Side-chain swaps in a minibinder against a DUF2147 domain-containing protein

The target was a DUF2147 domain-containing protein from Aurantimonadaceae.

Target sequence: MLRSSLAALCLLSLGAGSALAEEPILGQWRSPGGRIVEVKDCGGQFCATVLTGQHKGKSVGTLSGKGGEYRGTVTDPRDDRDYAGTAKVEGSRLVLEGCALKVFCRKQSWTRA

Starting binder sequence: NNMSAAERRKKLEKLLRKLIRRLAKQYGLDAEEIMGRKEPFDQAVDKLDAYLRMNGIDVDNVSEKTQEELIDAIYFFLEEFGQ

Predicted complex (target, then binder):
């Protein structure tokens, strides 16, 4: 009776998936112009959204990767155009690059907010 | 082609000013304000040169289609990302 139900159990777990949950790109970043952008996990990718200022609420990128190096699409919130982009986390800095026609590249460094 | 580097740069600057005036009209911007930003302007000259060389395009003979493509890319480059 009592002993047969050591059911124990269920450790549920799923404590799984860990690496993505700890990716260094996650969190809030301050752009050189002072805007705050938040990067969240969004279905296994990393989605960047403007939190402050004129373009609050707009998506400005969707990136994939791990270990501090990411690539995907960055979006200019002023005209919603997409560009090929990369991001690299270097300590408390996020170095972003977007390119048009492969050579017209913008690079910005954001700091962790 | 034996064009000097200085002659080529003057041609690139002339082409870039033409493209900036077009993009300013297209996007409702002030062309003189854009061209007055010396460091971004000089960087855009370098990128224009790289693009033309990479694609084998003569600086003196840039098609209308290529100018339209360049306008959009230069607009992206000259605007601050994530402002």
């Amino acid at each position: 009776m009592l002993r047969s139900s050591l059911a124990a159990l269920c450790l549920l777990s799923l404590g799984a998936g860990s690496a993505l949950a700890e990716e260094p790109i996650l969190g809030q970043w301050r752009s050189p112009g002072g805007r705050i952008v938040e990067v969240k996990d969004c279905g296994g990718q990393f989605c960047a959204t403007v939190l402050t200022g004129q373009h609050k609420g707009k998506s400005v990128g969707t990136l994939s990767g791990k270990g501090g190096e990411y690539r995907g699409t960055v979006t200019d919130p002023r005209d919603d155009r997409d560009y090929a982009g990369t991001a690299k986390v270097e300590g408390s800095r996020l170095v972003l690059e977007g390119c048009a026609l492969k050579v017209f590249c913008r690079k910005q460094s954001w700091t962790r907010a | 082609n034996n064009m000097s580097a200085a002659e080529r740069r003057k041609k690139l600057e002339k082409l870039l000013r033409k493209l900036i005036r077009r993009l300013a009209k297209q996007y409702g911007l002030d062309a003189e304000e854009i061209m007055g930003r010396k460091e971004p302007f000089d960087q855009a000259v370098d990128k224009l040169d790289a693009y033309l060389r990479m694609n084998g395009i003569d600086v003196d003979n840039v098609s209308e289609k290529t100018q339209e493509e360049l306008i959009d890319a230069i607009y992206f480059f000259l605007e601050e990302f994530g402002q």

Nothing here was measured in a lab: both the structures and the effect of each swap were computed predictions.

Step 1 swapped A to M at position 73, in the binder's fourth helix, and predicted affinity fell sharply. The alanine's methyl group had rested against target A100, L101 and F104, whereas the methionine variant could not be placed reliably on the target. The long side chain probably had no room where the helix came so close. The starting design remained the running best.

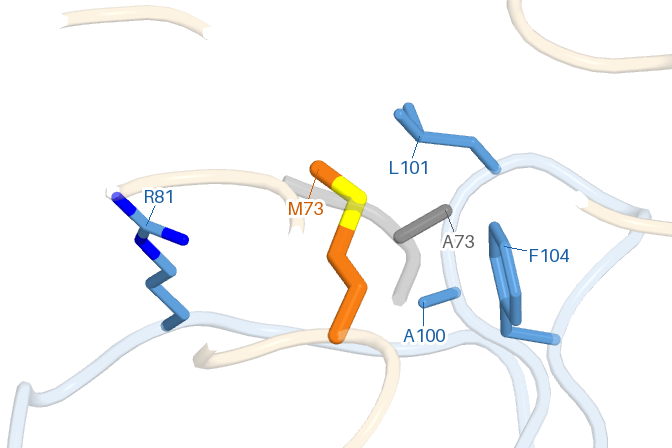
A to M at binder position 73, with the old side chain in gray, the new one in orange and target R81, A100, L101 and F104 in blue. Each close-up shows one of several predicted models, with close polar atoms joined by dashes; a bond that most other predictions lack is treated as absent in the text.

Step 2 tried A to V at position 73, which was also predicted to destabilize the complex severely. Again no dependable binding arrangement emerged. Valine is only modestly larger than alanine, but it branches right beside the backbone and suits helices less well. Being hydrophobic was apparently not enough beside target A100, L101 and F104, and the alanine stayed.

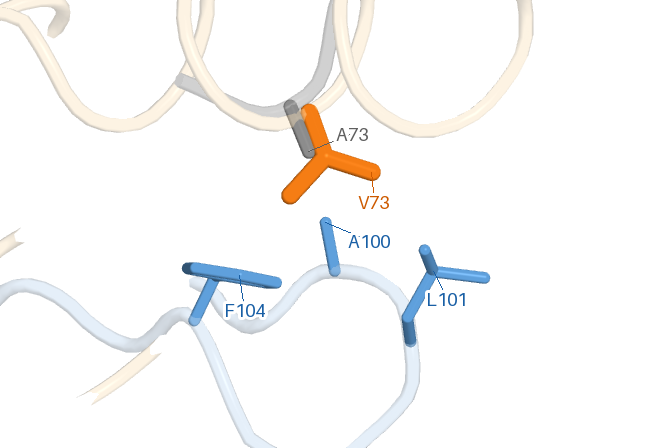
A to V at binder position 73, beside target A100, L101 and F104.

In step 3, Y to I at position 51 in the third helix brought a large drop in predicted affinity. The tyrosine had lain against target L101, V103 and F104; with isoleucine, the binder's placement became uncertain. A shorter, branched side chain may have been unable to cover this hydrophobic patch as a flat ring could. The swap was discarded.

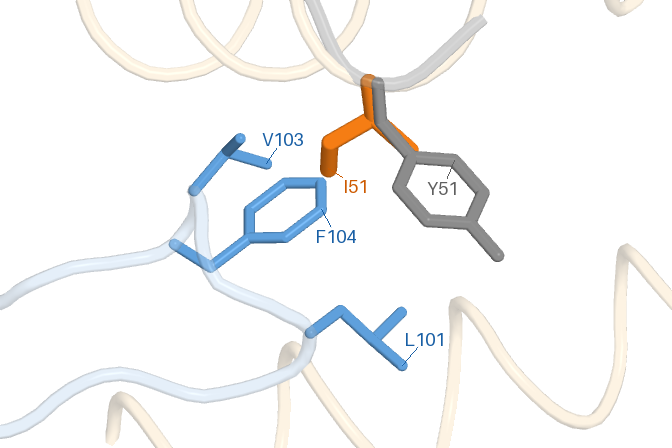
Y to I at binder position 51, with the variant laid onto the earlier pose near target L101, V103 and F104.

Step 4, F to I at position 76 in the fourth helix, was predicted to destabilize the complex. The phenylalanine had reached target Y83, G98, C99, A100 and R106, and isoleucine kept only Y83. Because glycine has no side chain, target G98 likely left an open stretch of backbone that a ring could lie on and isoleucine could not reach. The running best did not change.

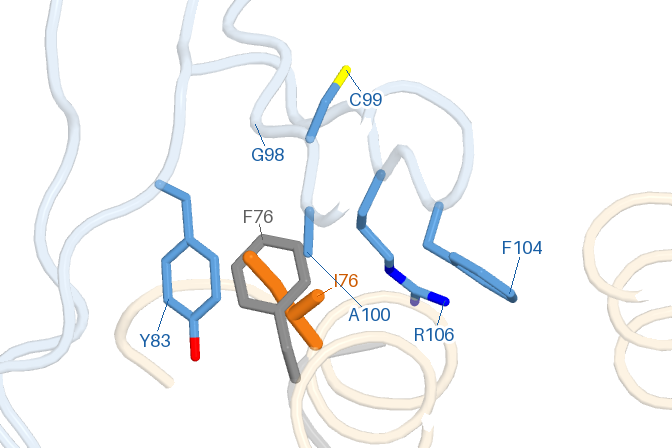
F to I at binder position 76, among target Y83, G98, C99, A100, F104 and R106.

Step 5 combined Y to F at position 51 with E to G at position 80, in the binder's tail loop, and predicted affinity rose. Binder F51 still met target L101 and F104, though no longer V103. Binder E80 had only grazed target R78, R106 and Q108, and glycine still brushed the arginines. Elsewhere, a backbone hydrogen bond formed between binder L78 and target R106, binder Q83 bonded to the backbone of target G33, and binder E79 lost its salt bridge to target R78.

Removing the hydroxyl may have suited the hydrophobic patch, or glycine may have let the tail settle better, but neither swap was tested alone. Both went into the new running best.

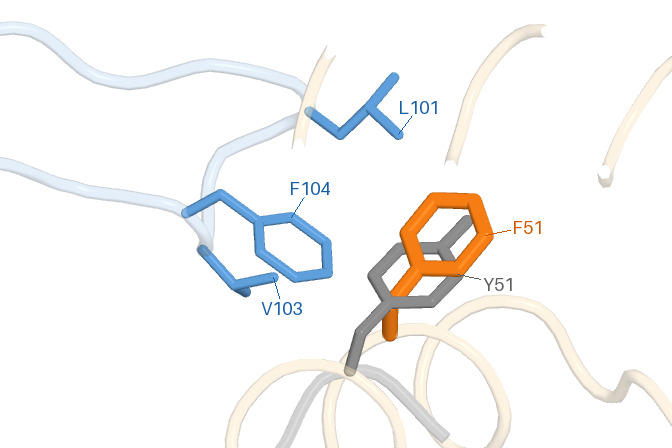
Y to F at binder position 51, facing target L101, V103 and F104.

Step 6 repeated A to M at position 73 on this new background, and predicted affinity again fell steeply. Alanine had still been tucked against target A100, L101 and F104, and methionine left no credible docked structure. The changes at binder positions 51 and 80 had seemingly made no extra room here, so A73 was retained.

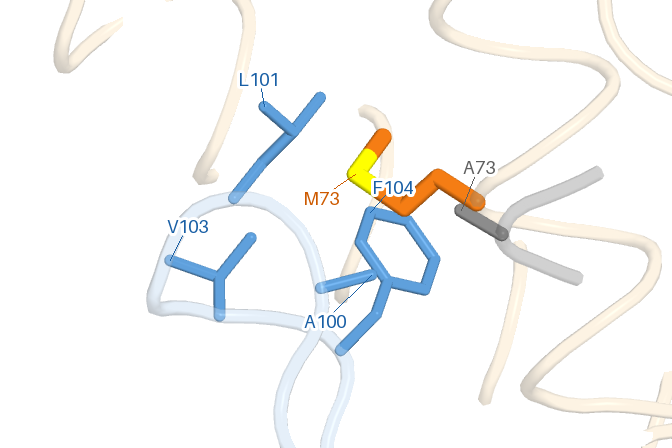
A to M at binder position 73, with target A100, L101, V103 and F104.

With K to A at position 47 in the third helix, step 7 lowered predicted affinity. The lysine had leaned on target V103 and F104, while alanine only skimmed target K102. The binder also shifted, losing the contact of its F76 with target R106 and the bond from its Q83 to target G33. Lysine's carbon chain was probably serving as hydrophobic packing that steadied the pose. The lysine was kept.

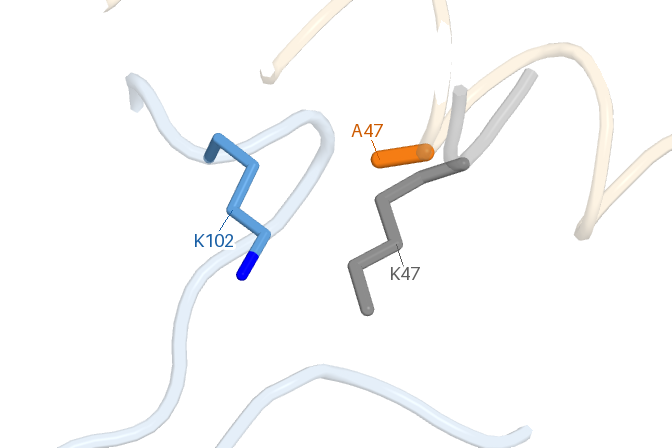
K to A at binder position 47, with the old binder laid onto the new pose near target K102.

Step 8 paired L to W at position 70 with F to M at position 77, and the pair was predicted to destabilize the complex greatly. Both original residues had pressed on target F104 from the fourth helix. Binder F77 had also touched target C105 and made a backbone hydrogen bond to target R106. The variant had no trustworthy pose, so crowding by tryptophan could not be told apart from loss of the phenylalanine ring. Neither swap was carried forward.

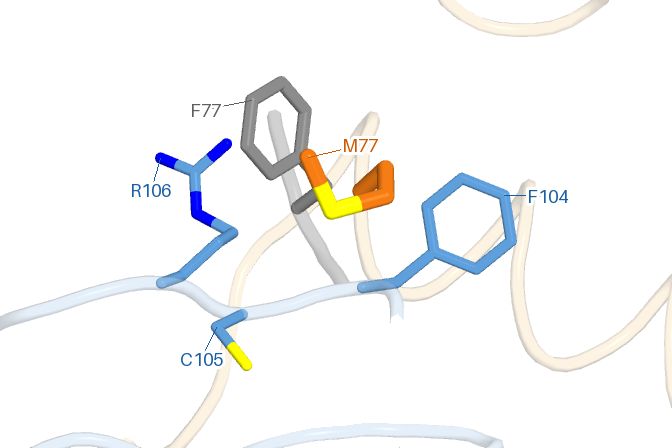
F to M at binder position 77, next to target F104, C105 and R106.

Step 9 changed G to L at position 80, and predicted affinity fell. Glycine had been in faint contact with target R78 and R106, and leucine merely grazed R106. The hydrogen bonds linking binder L78 to target R106 and binder Q83 to target G33 disappeared, as did the packing of binder F81 on target G98. This suggested that position 80 mattered through the shape it allowed the tail to take. Glycine stayed.

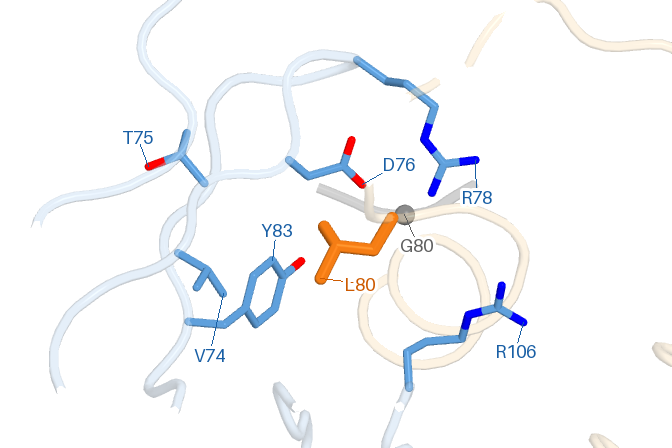
G to L at binder position 80, with the old binder laid onto the new pose among target V74, T75, D76, R78, Y83 and R106.

Step 10 made two swaps, K to W at position 47 and A to V at position 73, and gave a large fall in predicted affinity. Binder K47 had touched target V103 and F104, and binder A73 had touched target A100, L101 and F104, but the variant's contacts could not be read with confidence. Valine had already been very damaging alone in step 2, so this said little about tryptophan. Both swaps were dropped.

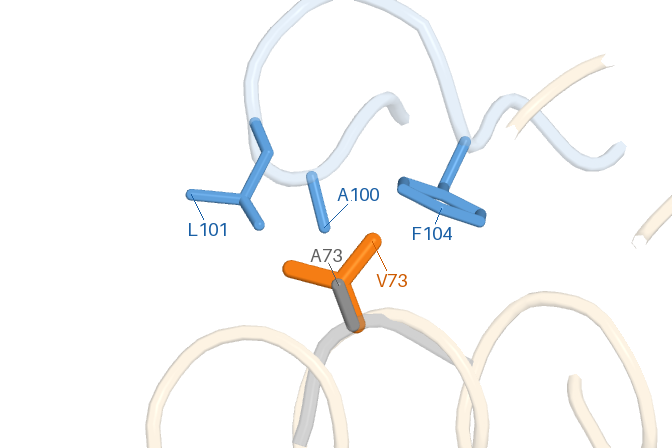
A to V at binder position 73, with the variant laid onto the earlier pose beside target A100, L101 and F104.

In step 11, E to G at position 79 in the tail was predicted to stabilize the complex. The glutamate, without its salt bridge since step 5, had only brushed target R106, and glycine lightly touched target R78 and R106. Binder Y75 gained a backbone hydrogen bond to target R78, while the bonds from binder L78 to target R106 and binder Q83 to target G33 were lost. That trade alone did not explain the gain, though glycine's flexibility may have eased the turn out of the helix. This variant became the running best.

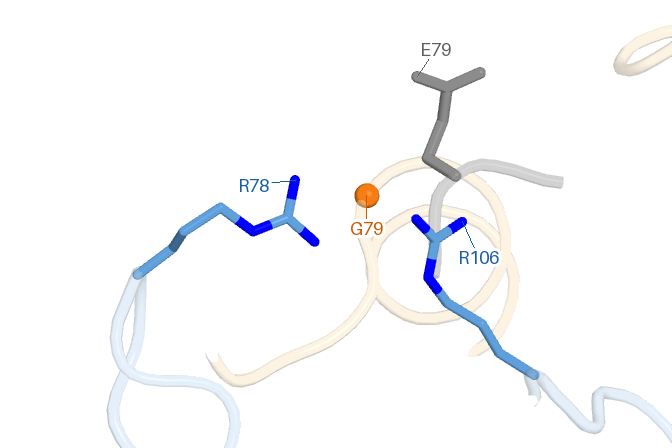
E to G at binder position 79, near target R78 and R106.

Step 12, K to V at position 47, left predicted affinity about level. Lysine had rested on target F104, and valine reached both V103 and F104. Taken with the alanine result, this implied that the position needed some nonpolar bulk but could do without a positive charge. With no clear gain, the running best kept lysine.

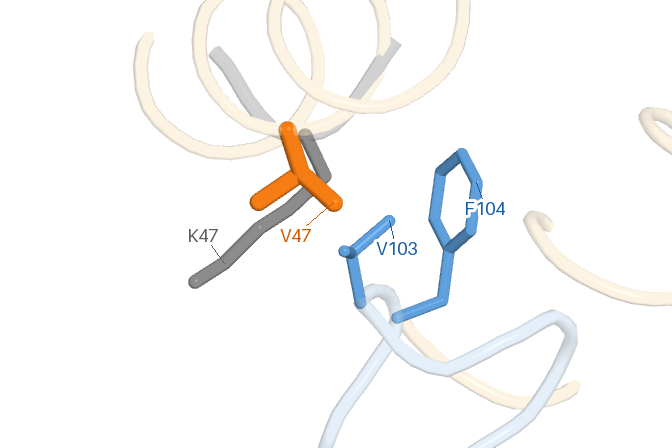
K to V at binder position 47, alongside target V103 and F104.

Step 13 joined D to S at position 30 with G to F at position 79, and predicted affinity went down. Binder position 30, in a loop, had no consistent target contact in either form. Binder F79 only skimmed target R106, so its ring found little to cover. Backbone hydrogen bonds appeared from binder L78 to target R106 and from binder G82 to target Q108, but the one from binder Y75 to target R78 vanished. Losing the glycine seemed the likelier cause, although an indirect effect of the serine could not be excluded. Neither swap was kept.

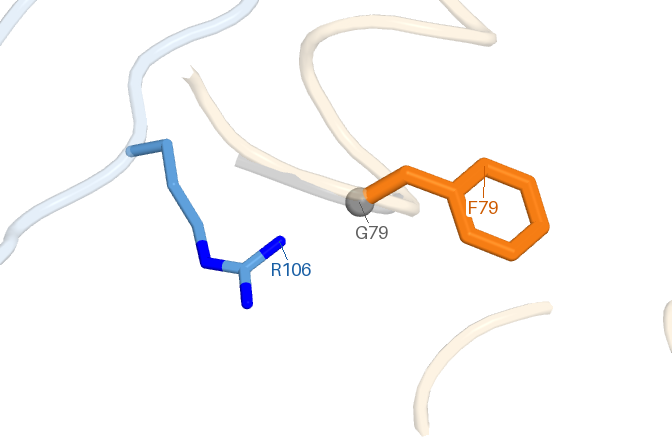
G to F at binder position 79, with the old binder laid onto the new pose by target R106.

Step 14 introduced I to M at position 74 and Y to Q at position 75, which together were predicted to destabilize the complex strongly. In this stretch of the fourth helix, methionine still contacted target F104, as isoleucine had. Glutamine only grazed target D76 and R78, losing the tyrosine's packing and backbone hydrogen bond with R78. Aromatic rings pair well with arginine, so that loss was a plausible cause, but methionine may also have fitted less snugly. The running best stood.

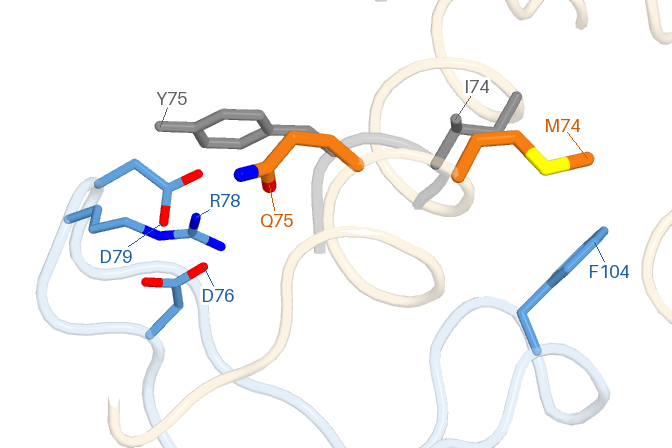
I to M at binder position 74 and Y to Q at position 75, with target D76, R78, D79 and F104.

Step 15 put F to H at position 76 together with G to D at position 80, and predicted affinity declined. Histidine held on to target Y83, G98 and A100 and added a hydrogen bond to the G98 backbone, but lost C99 and R106. Aspartate, like the glycine before it, made only glancing contacts, and it formed no salt bridge with target R78 or R106. The smaller, more polar ring or a less flexible tail could have been responsible. Both swaps were set aside.

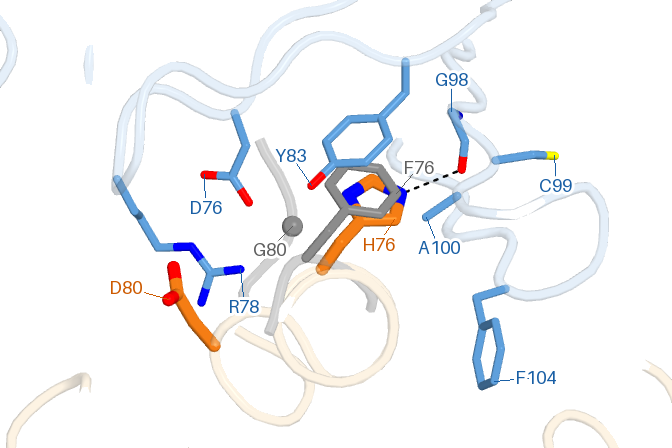
F to H at binder position 76 and G to D at position 80, among target D76, R78, Y83, G98, C99, A100 and F104.

After F to S at position 76 in step 16, predicted affinity fell far below that of the running best. Serine retained only target Y83 from the ring's broad footprint. Binder F51 also came off target F104, and binder Y75 lost both its packing and its hydrogen bond with target R78. A new contact between binder L70 and target L101 did not make up for this. The phenylalanine, which was kept, appeared to anchor the surrounding interface too.

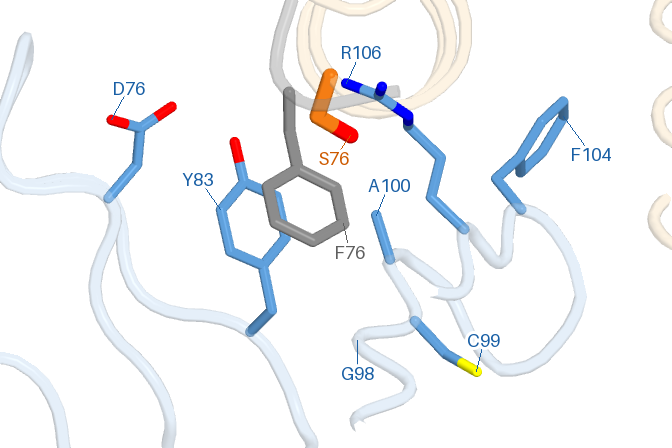
F to S at binder position 76, with target D76, Y83, G98, C99, A100, F104 and R106.

Step 17 swapped D to Q at position 72 in the fourth helix and was predicted to stabilize the complex. The aspartate had formed a salt bridge with target R81, whereas glutamine hydrogen-bonded to that arginine and also packed against it. Salt bridges exposed to water often contribute little, so the longer, neutral side chain may have gained more in fit than it gave up in charge. The swap entered the running best.

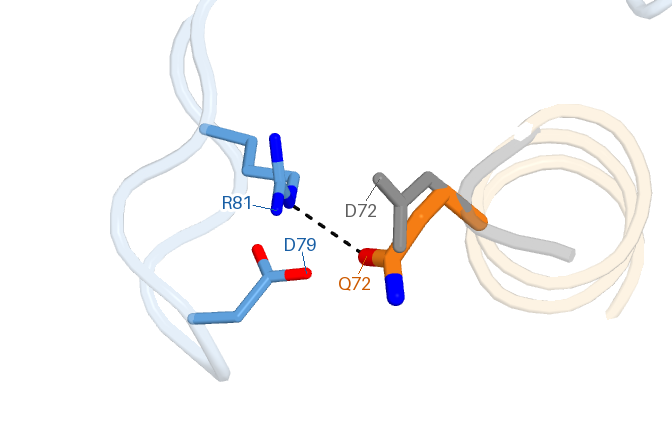
D to Q at binder position 72, near target D79 and R81.

Step 18, K to R at position 47, made no appreciable difference to predicted affinity. Arginine lay against target F104 just as lysine had, consistent with the nonpolar part of the side chain doing the work. Lysine was retained.

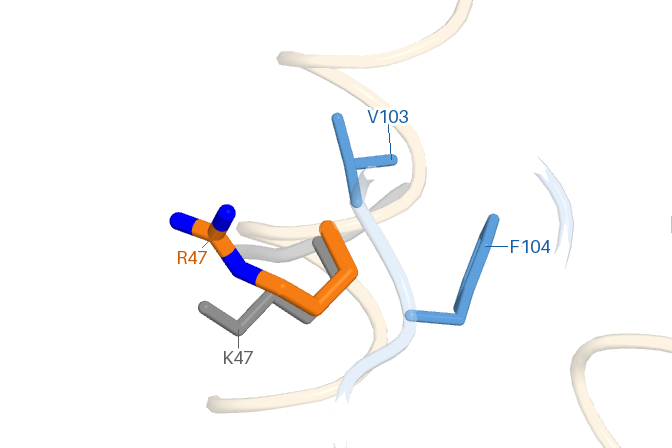
K to R at binder position 47, beside target V103 and F104.

The best design overall was the one from step 17, with predicted affinity far above the start and a confidently modelled interface. It carried Y to F at position 51, D to Q at position 72, and E to G at positions 79 and 80.

Its sequence: NNMSAAERRKKLEKLLRKLIRRLAKQYGLDAEEIMGRKEPFDQAVDKLDAFLRMNGIDVDNVSEKTQEELIQAIYFFLGGFGQ

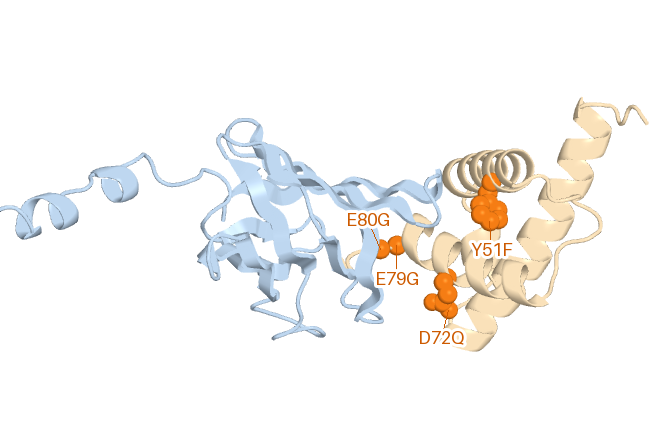
The whole final complex, with the target in pale blue, the binder in pale orange and the side chains that differ from the start as orange spheres.

Against this target, the predictions favored a hydrophobic face built around target F104 and its neighbors, supplied by binder K47, F51, M54, L70, A73, I74 and F77. Position 73 needed to stay as small as alanine, and position 51 did best with an aromatic ring. Position 47 accepted lysine, valine or arginine, but lost predicted affinity with alanine. Positions 70, 74 and 77 were changed only in paired swaps, and 54 never, so their individual needs remained less certain. Beside that face, binder position 76 favored phenylalanine, spanning target Y83, G98, C99, A100 and R106.

Around the target's arginines, the predictions favored fit and backbone hydrogen bonds over simple charge matching. In the best design, binder Q72 met target R81, binder Y75 lay against target R78, and binder G79 and G80 made backbone hydrogen bonds to target R78 and R106, respectively. Further along the tail, binder F81 rested on target V74, L96 and Q108. The predictions argued against adding bulk at binder position 73, removing the ring at 51 or 76, putting large side chains in place of the glycines at 79 and 80, or assuming that an acidic residue would help just because a target arginine was nearby.